User: My target is a surface-adhesin protein E-like domain-containing protein from Pseudomonadota. Where does my minibinder sit on it?

Target: MCKWTCVTVLLALLAGGQALAAEWSPLKIDEHTVREVDKASIARIGPTVMFTARHTFADLNEYKVKRHEAKYLQIQYRANCDSRILAQLATAAYDEKMVLISKLQIQSPQDAPITKGSIDELMLNFVCNGGK

Starting binder: MLNVERHRRSQRTASTNTLFAYLQFLKDELAATDDPEEYRKLKELIREIERELRERAEEAAAQ

Computed backbone of the complex, before any changes:
């Protein structure tokens, strides 16, 4: 007579915020750096966009973190598409083999001005246009 | 060992956001450094990067 199913479908929240492989989109390549945005990391709420970018250095001996040569800096950003500002929320340094050297959370993120014509403006425009 | 001249050249070409990120790591290292010579070199590098960032901020405000 009475049937009930109290089975709650377990949502797969265990993957955290980073379940997918990164989708690095190069925005600029010059003799000193390669600048990329992870399209899979782009998350927008109103005028605010969260995303991760990667800075790849051409010269391994230019940037050392904890006495190790950093090949990559991955930076988590918060952008405001209306006021056109960026804040760095976290940064991680990796060596040439993508082994983590150091990771920092920024305790008091500050909005930084972007310079017109800079790669930072390209990055902002890219993420504010949905990763296009 | 840091190569000061190469760092100065790299600082002039790096984006402002790259310099900000690098600066955070250097400040974190400075707080943990016990070696006086390394401490002095880190302080010098930090001061140079902060000077570059201030100059860029002033230049942007003038436009």
């Amino acid at each position: 007579m009475c049937k009930w199913t109290c089975v709650t479908v377990l949502l797969a929240l265990l993957a955290g915020g980073q379940a997918l492989a990164a989708e690095w989109s190069p925005l600029k390549i010059d003799e000193h750096t390669v600048r990329e945005v992870d399209k899979a990391s782009i998350a927008r709420i109103g005028p605010t966009v969260m995303f991760t970018a990667r800075h790849t250095f051409a010269d391994l001996n230019e940037y050392k973190v904890k006495r190790h040569e950093a090949k990559y800096l991955q930076i988590q950003y918060r952008a405001n598409c209306d006021s056109r500002i960026l804040a760095q929320l976290a940064t991680a340094a990796y060596d040439e083999k993508m082994v983590l050297i150091s990771k920092l959370q920024i305790q008091s993120p500050q909005d930084a001005p972007i310079t017109k014509g800079s790669i930072d403006e390209l990055m902002l425009n890219f993420v504010c246009n949905g990763g296009k | 060992m840091l190569n000061v001249e190469r760092h100065r050249r790299s600082q002039r070409t790096a984006s402002t956001n790259t310099l900000f990120a690098y600066l955070q790591f250097l400040k974190d290292e400075l707080a943990a450094t016990d070696d006086p010579e390394e401490y002095r070199k880190l302080k010098e590098l930090i001061r140079e990067i902060e000077r570059e960032l201030r100059e860029r901020a002033e230049e942007a405000a003038a436009q």

Model: It lies across the target's strands, reaching neighbouring loops and a helix. All structures and binding effects here are computed, not measured. Each candidate is compared with the baseline, the best design so far.

User: I'm considering ordering Ala21Phe with Phe25Tyr. Binder Ala21 touches target Ile75, and Phe25 nestles among target residues including Val65, Leu73 and Leu104. Is predicted binding better or worse?

Model: Worse; predicted binding drops. No reliable pose emerges. Both side chains grow, so crowding is plausible.

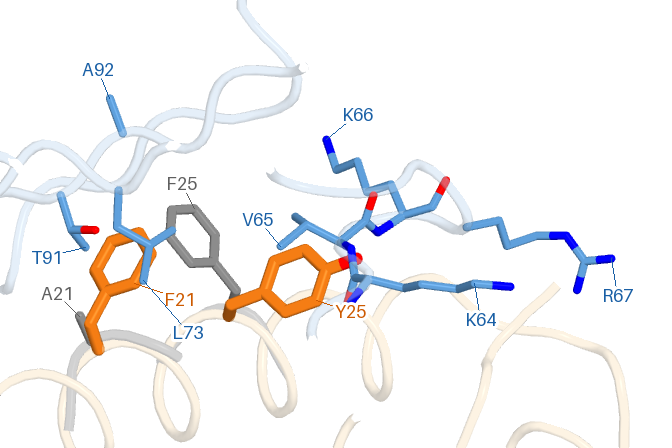
Ala21Phe and Phe25Tyr overlaid on the earlier pose near target Val65, Leu73 and Thr91, with old side chains gray, new ones orange and target residues blue. The close-ups each come from a single predicted structure, whose polar contacts are dashed; some don't hold up in repeat predictions, and the text doesn't count them.

User: Binder Arg6 and His7 rest against target Glu62, with His7 hydrogen-bonding to its backbone. Do Arg6Gln and His7Phe tighten or loosen the complex?

Model: They loosen the modelled complex, leaving its arrangement uncertain. Losing a positive charge and a hydrogen-bonding ring beside the glutamate may contribute.

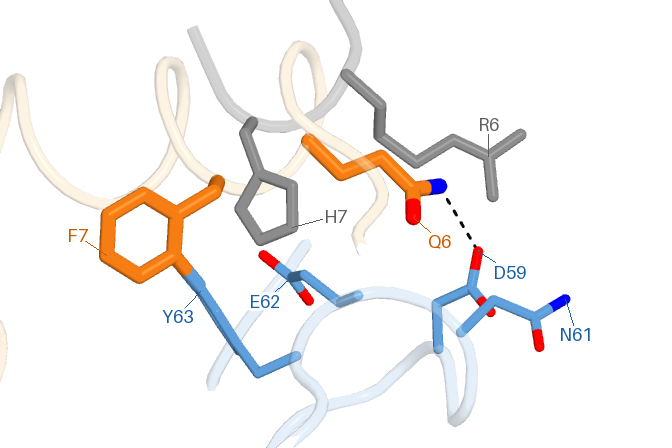
Arg6Gln and His7Phe near target Glu62 and Tyr63.

User: My colleague expects poorer binding from Arg6Gln with Ala21Thr, where the old residues touch target Glu62 and Ile75, respectively. Is that so?

Model: Yes, the prediction agrees. Without a dependable pose, contacts cannot explain why.

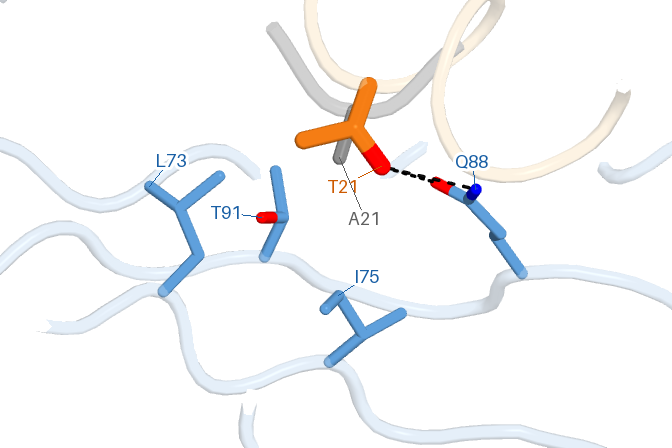
Ala21Thr near target Leu73, Ile75 and Gln88.

User: Binder Thr13 grazes target His32 and Arg35, while Phe25 occupies the patch around target Val65. Is Thr13Asn with Phe25Trp worse than the baseline?

Model: Yes, it is predicted to be worse, with no clear placement. Tryptophan may be too bulky, though its effect isn't isolated.

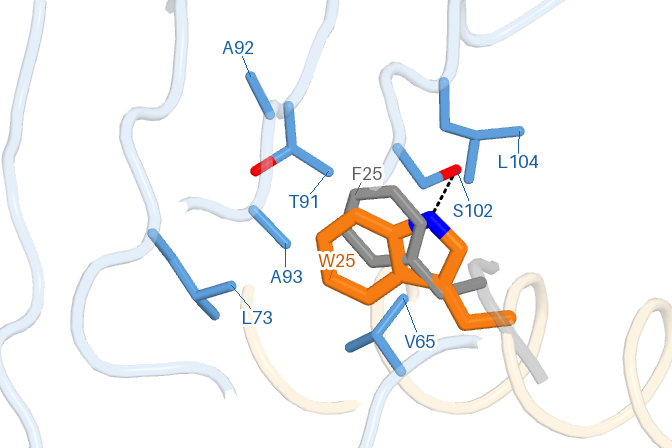
Phe25Trp near target Val65, Ala93 and Leu104.

User: Binder Met1 has no stable contact, Ala21 touches target Ile75, and Tyr22 meets target Tyr63, Val65 and the Lys64 backbone. Would ordering Met1Trp, Ala21Asp and Tyr22Arg get me better or worse binding?

Model: Worse, by prediction, and the pose is unresolved. Charges may be costly against these largely nonpolar partners.

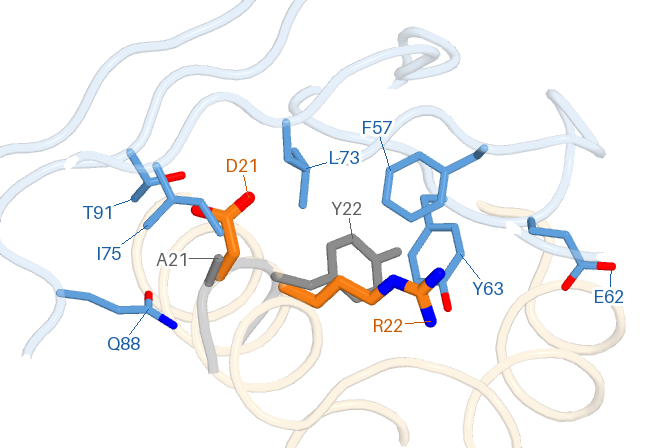
Ala21Asp and Tyr22Arg overlaid on the earlier pose near target Tyr63 and Ile75.

User: Binder Ser10 hydrogen-bonds to target Tyr63, and Tyr22 to the target's Lys64 backbone. Does Ser10Pro with Tyr22Phe tighten or loosen things?

Model: It loosens the computed complex, and no trustworthy pose remains. Both hydroxyls disappear, and proline may disrupt the binder's first helix.

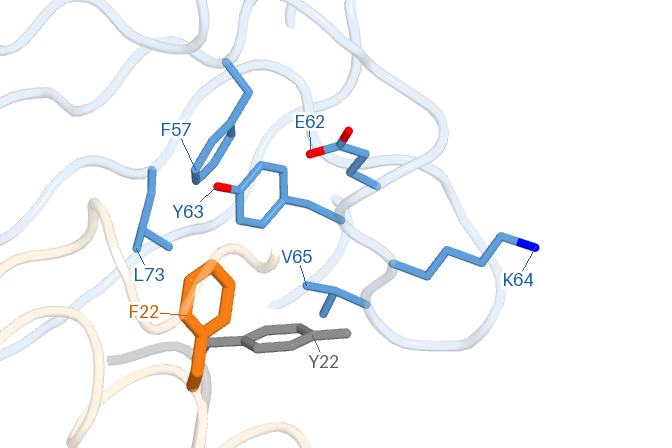
Tyr22Phe near target Tyr63, Lys64 and Val65.

User: Tyr22His and Phe25Asn replace rings that both touch target Val65. Is my colleague right to expect weaker binding?

Model: Yes, predicted binding weakens. The placement is uncertain, but small, polar asparagine probably covers the hydrophobic patch poorly.

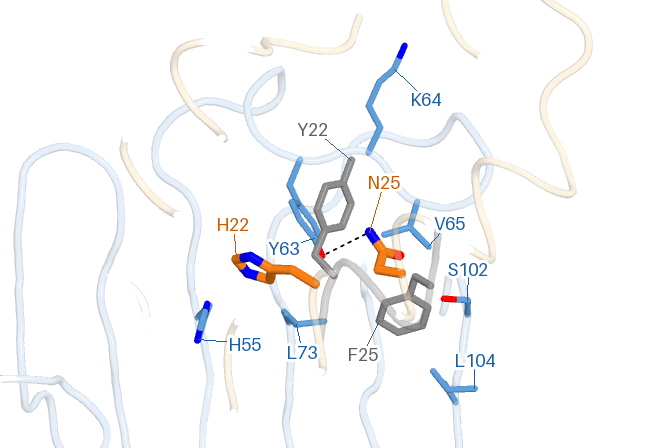
Tyr22His and Phe25Asn near target Tyr63, Val65 and Leu104.

User: Binder Arg6 touches target Glu62, while Asn17 meets target Tyr77 and hydrogen-bonds to Gln88 and Asp120. Is Arg6Leu with Asn17Gln worse?

Model: No, it is predicted to be far better and becomes the baseline. Binder Gln17 keeps those partners and reaches target Leu86, while binder Phe20 gains contact with target Gln88. Leu6 has no lasting partner, suggesting that glutamine's extra reach helps, though neither replacement is tested alone.

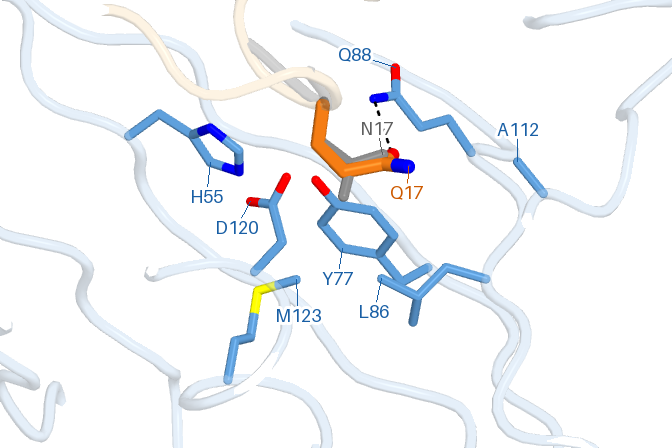
Asn17Gln near target Tyr77, Leu86, Gln88 and Asp120.

User: I might order Gln17Met with Tyr22Trp. The old side chains hydrogen-bond to target Gln88 and the Lys64 backbone, respectively. Better or worse?

Model: Far worse in the prediction. Met17 preserves the packing and backbone bonds but loses the side-chain bond, and Trp22 retains only target Tyr63. Those lost polar contacts may matter.

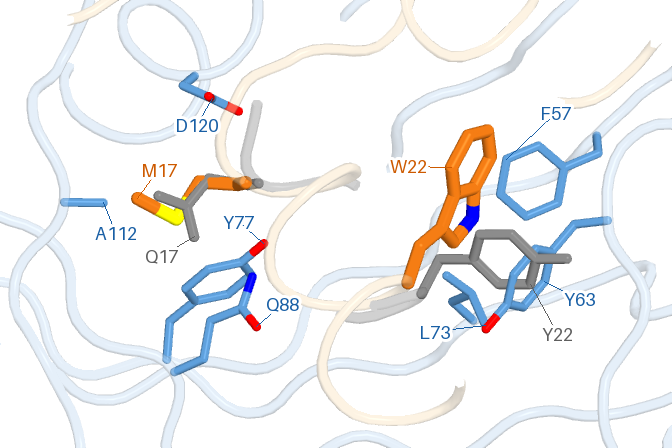
Gln17Met and Tyr22Trp near target Tyr63, Tyr77 and Gln88.

User: Binder Met1 lacks a steady partner, Thr18 hydrogen-bonds to target His55 and touches Phe57, and Gln24 meets target Ile106. Do Met1Gly, Thr18Val and Gln24Tyr tighten or loosen the complex?

Model: They tighten the modelled complex, and all carry forward. In a shifted pose, Gly1's backbone bonds to target Arg67, and Val18 lies against target His55 and Phe57. Tyr24 contacts target Gln88 and Ile106 and bonds to the Gln110 backbone. Broader packing may outweigh binder Tyr22's lost hydrogen bond, but the credit cannot be divided.

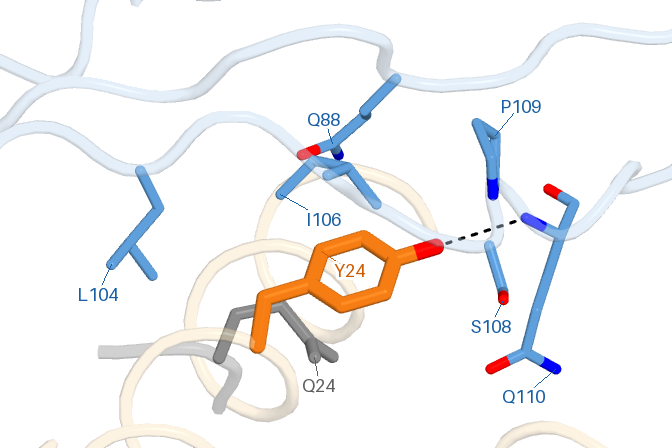
Gln24Tyr near target Gln88, Ile106 and Gln110.

User: Binder Ser15 hydrogen-bonds to target Arg35 and Asp120, Phe20 touches target Gln110 and Ala112, and Tyr22 touches target Tyr63. My colleague thinks Ser15Asp, Phe20Leu and Tyr22Ile weaken binding. True?

Model: Yes, as predicted. Asp15 forms a salt bridge with target Arg35 but approaches the negative Asp120. Leu20 meets target Gln88 instead, and Ile22 keeps Tyr63. Contacts lost at the binder's N-terminus and from its Phe20 ring may contribute.

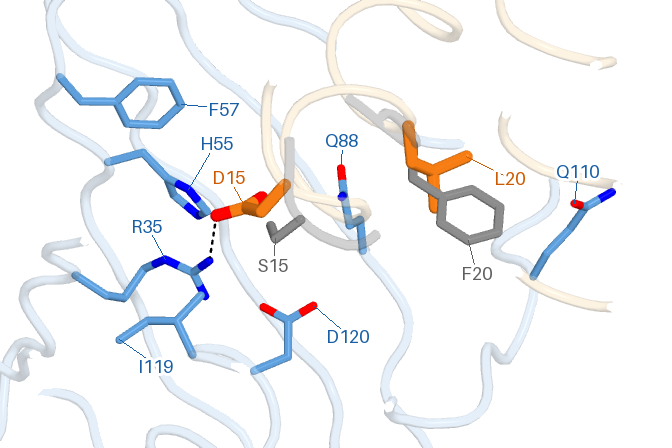
Ser15Asp and Phe20Leu near target Arg35, Gln88 and Asp120.

User: Binder Arg8 has no persistent contact, and Ala21 now only brushes the target around Leu73 and Thr91. Is Arg8Gln with Ala21Thr worse?

Model: Yes, computed binding is worse. Thr21 fits against target Leu73 and Thr91 and hydrogen-bonds to Gln88, while the binder's N-terminus loses contacts with target Lys66 and Arg67. These mixed changes offer no clear explanation.

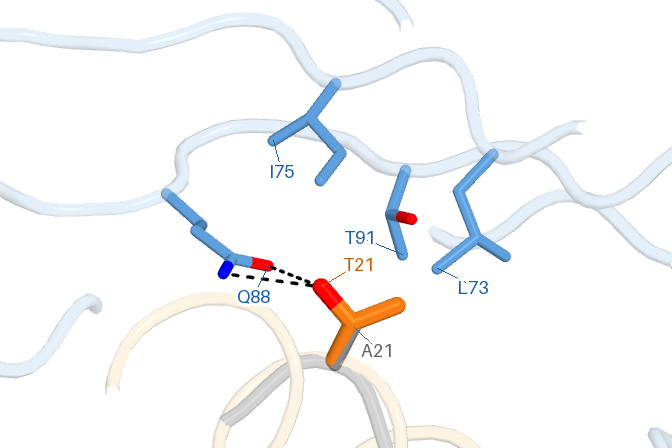
Ala21Thr beside target Leu73, Gln88 and Thr91.

User: Binder Gly1 hydrogen-bonds to target Arg67, Glu5 to the target's Lys64 backbone, and Ser15 to target Arg35 and Asp120. Before I order, are Gly1Ala, Glu5Arg and Ser15Arg together better or worse?

Model: Worse; predicted binding drops sharply. The pose shifts, and none of the new residues holds a contact. The added arginines may be repelled by this positively charged part of the target.

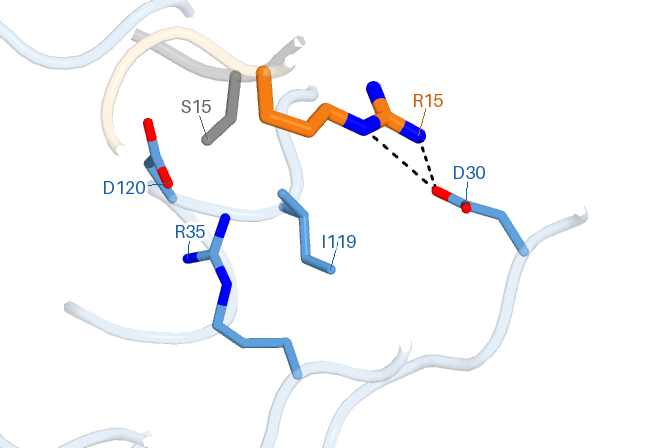
Ser15Arg near target Arg35 and Asp120.

User: Binder Asn3 bonds to target Lys66 and Arg67, Gln17 bonds to target Gln88 and Asp120, and Ala60 touches target Pro113. Do Asn3Asp, Gln17Lys and Ala60Val tighten or loosen the complex?

Model: They loosen it greatly in the model, leaving no credible pose. One possible cause is that lysine cannot both donate and accept hydrogen bonds as glutamine's amide does.

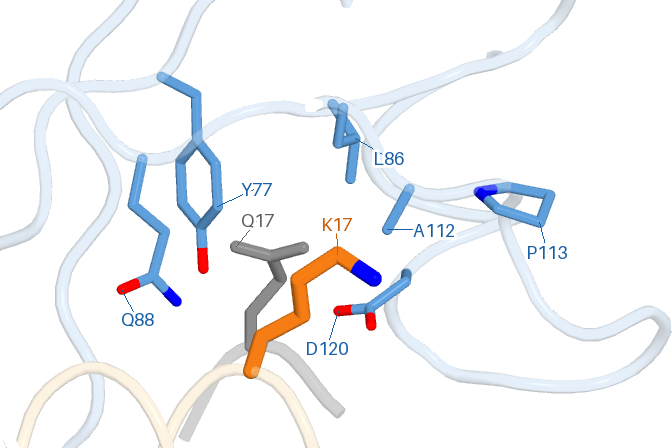
Gln17Lys near target Tyr77, Gln88 and Asp120.

User: Binder Asn3 holds target Lys66 and Arg67, Ala21 skims the strands, and Tyr22 touches target Tyr63. My colleague expects Asn3Asp, Ala21Thr and Tyr22Met to bind more poorly. Do you agree?

Model: No, this candidate is predicted to bind more strongly and becomes the baseline. Asp3 lets go, Thr21 meets target Leu73 and Thr91 and bonds to Gln88, and Met22 keeps target Tyr63. The binder's first helix gains contacts along target Asn61 to Tyr63. Since Ala21Thr also appears in losing candidates, any benefit probably depends on the accompanying replacements.

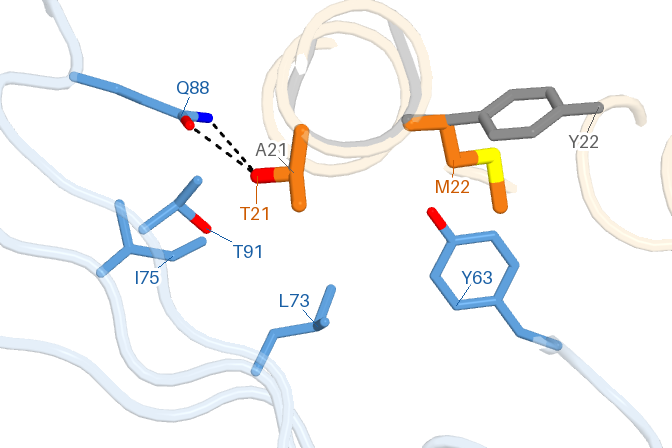
Ala21Thr and Tyr22Met near target Tyr63, Leu73 and Gln88.

User: Binder Ser15 bonds to target Arg35 and Asp120, and Thr21 to target Gln88. Is Ser15Asp with Thr21Ser worse?

Model: No, predicted binding is comparable, so the baseline stays. Asp15 again pairs with target Arg35 close to Asp120. Ser21 gives up threonine's packing but bonds to target Thr91, and binder Gln17 gains hydrogen bonds. Gains and losses may cancel.

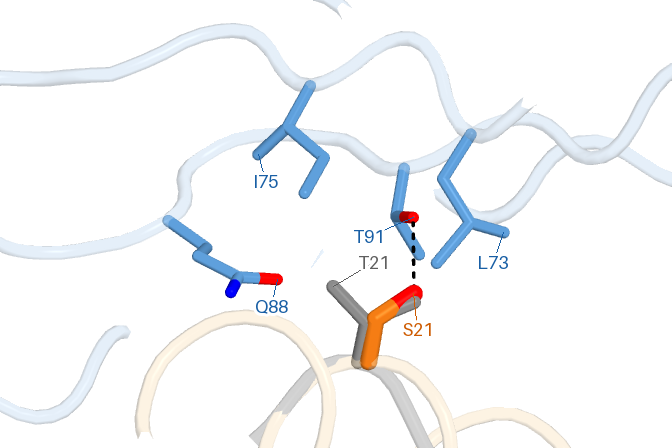
Thr21Ser near target Gln88 and Thr91.

User: Binder Met22 touches target Tyr63, and Asp28 touches target Leu104. If I order Met22Ala with Asp28Glu, should I expect better or worse binding?

Model: Predicted binding is far worse. Both partners remain, and Ala22 adds a backbone bond to target Tyr63, so local contacts explain little. Losses elsewhere may matter, including binder Glu29's bond to target Lys66.

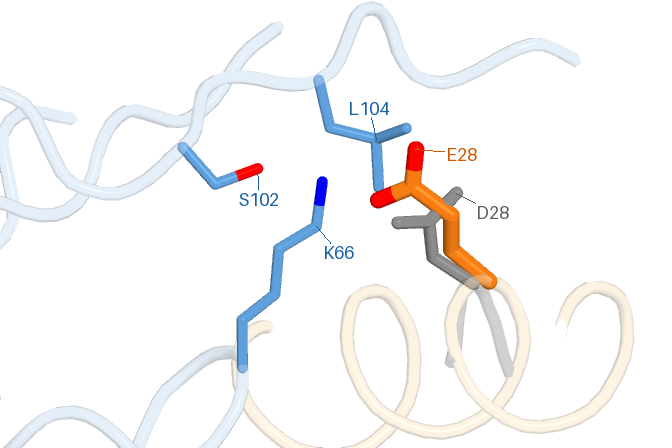
Asp28Glu near target Lys66, Ser102 and Leu104.

User: Binder His7 leans on target Tyr63, while Glu29 touches target Lys66 and bonds to its backbone. Do His7Asn and Glu29Lys tighten or loosen the complex?

Model: They loosen the modelled complex substantially. Asn7 only grazes target Asn61 and Glu62, and Lys29 finds no stable partner. Lost ring packing and repulsion from target Lys66 are both plausible causes.

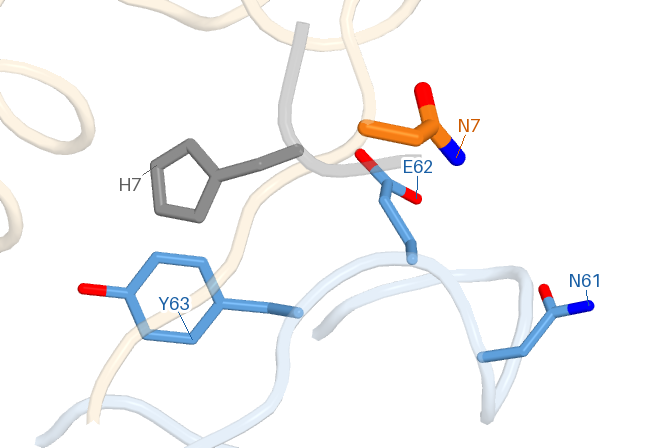
His7Asn near target Asn61, Glu62 and Tyr63.

User: Which design comes out best overall?

Model: The baseline carrying Met1Gly, Asn3Asp, Arg6Leu, Asn17Gln, Thr18Val, Ala21Thr, Tyr22Met and Gln24Tyr. It is predicted to bind far better than the start, with a confidently modelled interface.

Final binder: GLDVELHRRSQRTASTQVLFTMLYFLKDELAATDDPEEYRKLKELIREIERELRERAEEAAAQ

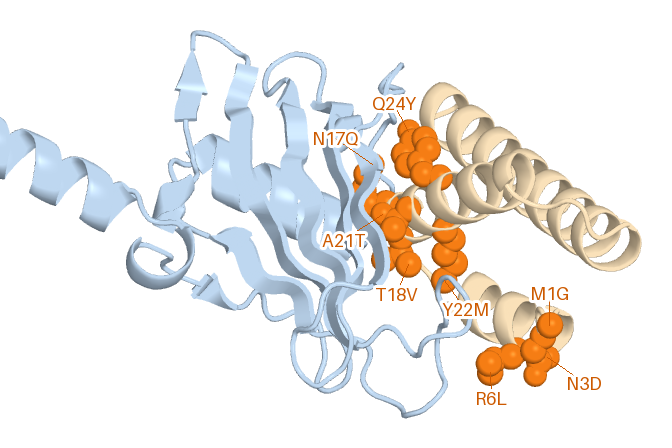
The final complex, with the target pale blue, the binder pale orange and side chains that differ from the start as orange spheres.

User: What does this target want from a binder?

Model: The predictions favor an interface carried by the binder's second helix, although grouped replacements make each preference an inference. Gln17 supplies a long, neutral amide beside target Tyr77, Leu86, Gln88 and Asp120, and Phe25 covers the hydrophobic patch around target Val65 and Leu104.

Between them, the favored binder has nonpolar Val18 against target His55 and Phe57, a small hydroxyl-bearing residue at 21, flexible Met22 against target Tyr63, and aromatic Tyr24 against target Ile106. At the edges, it keeps His7 and Ser10 along the loop containing target Glu62, Ser15 between target Arg35 and Asp120, and acidic Glu29 beside target Lys66.

The predictions disfavor candidates with proline at binder position 10, positive charge at 15, 17 or 29, bulk or charge at 21, or tyrosine, tryptophan or asparagine at 25. Even keeping the same partners is no guarantee, as Met22Ala with Asp28Glu shows, so judge each replacement across the whole interface.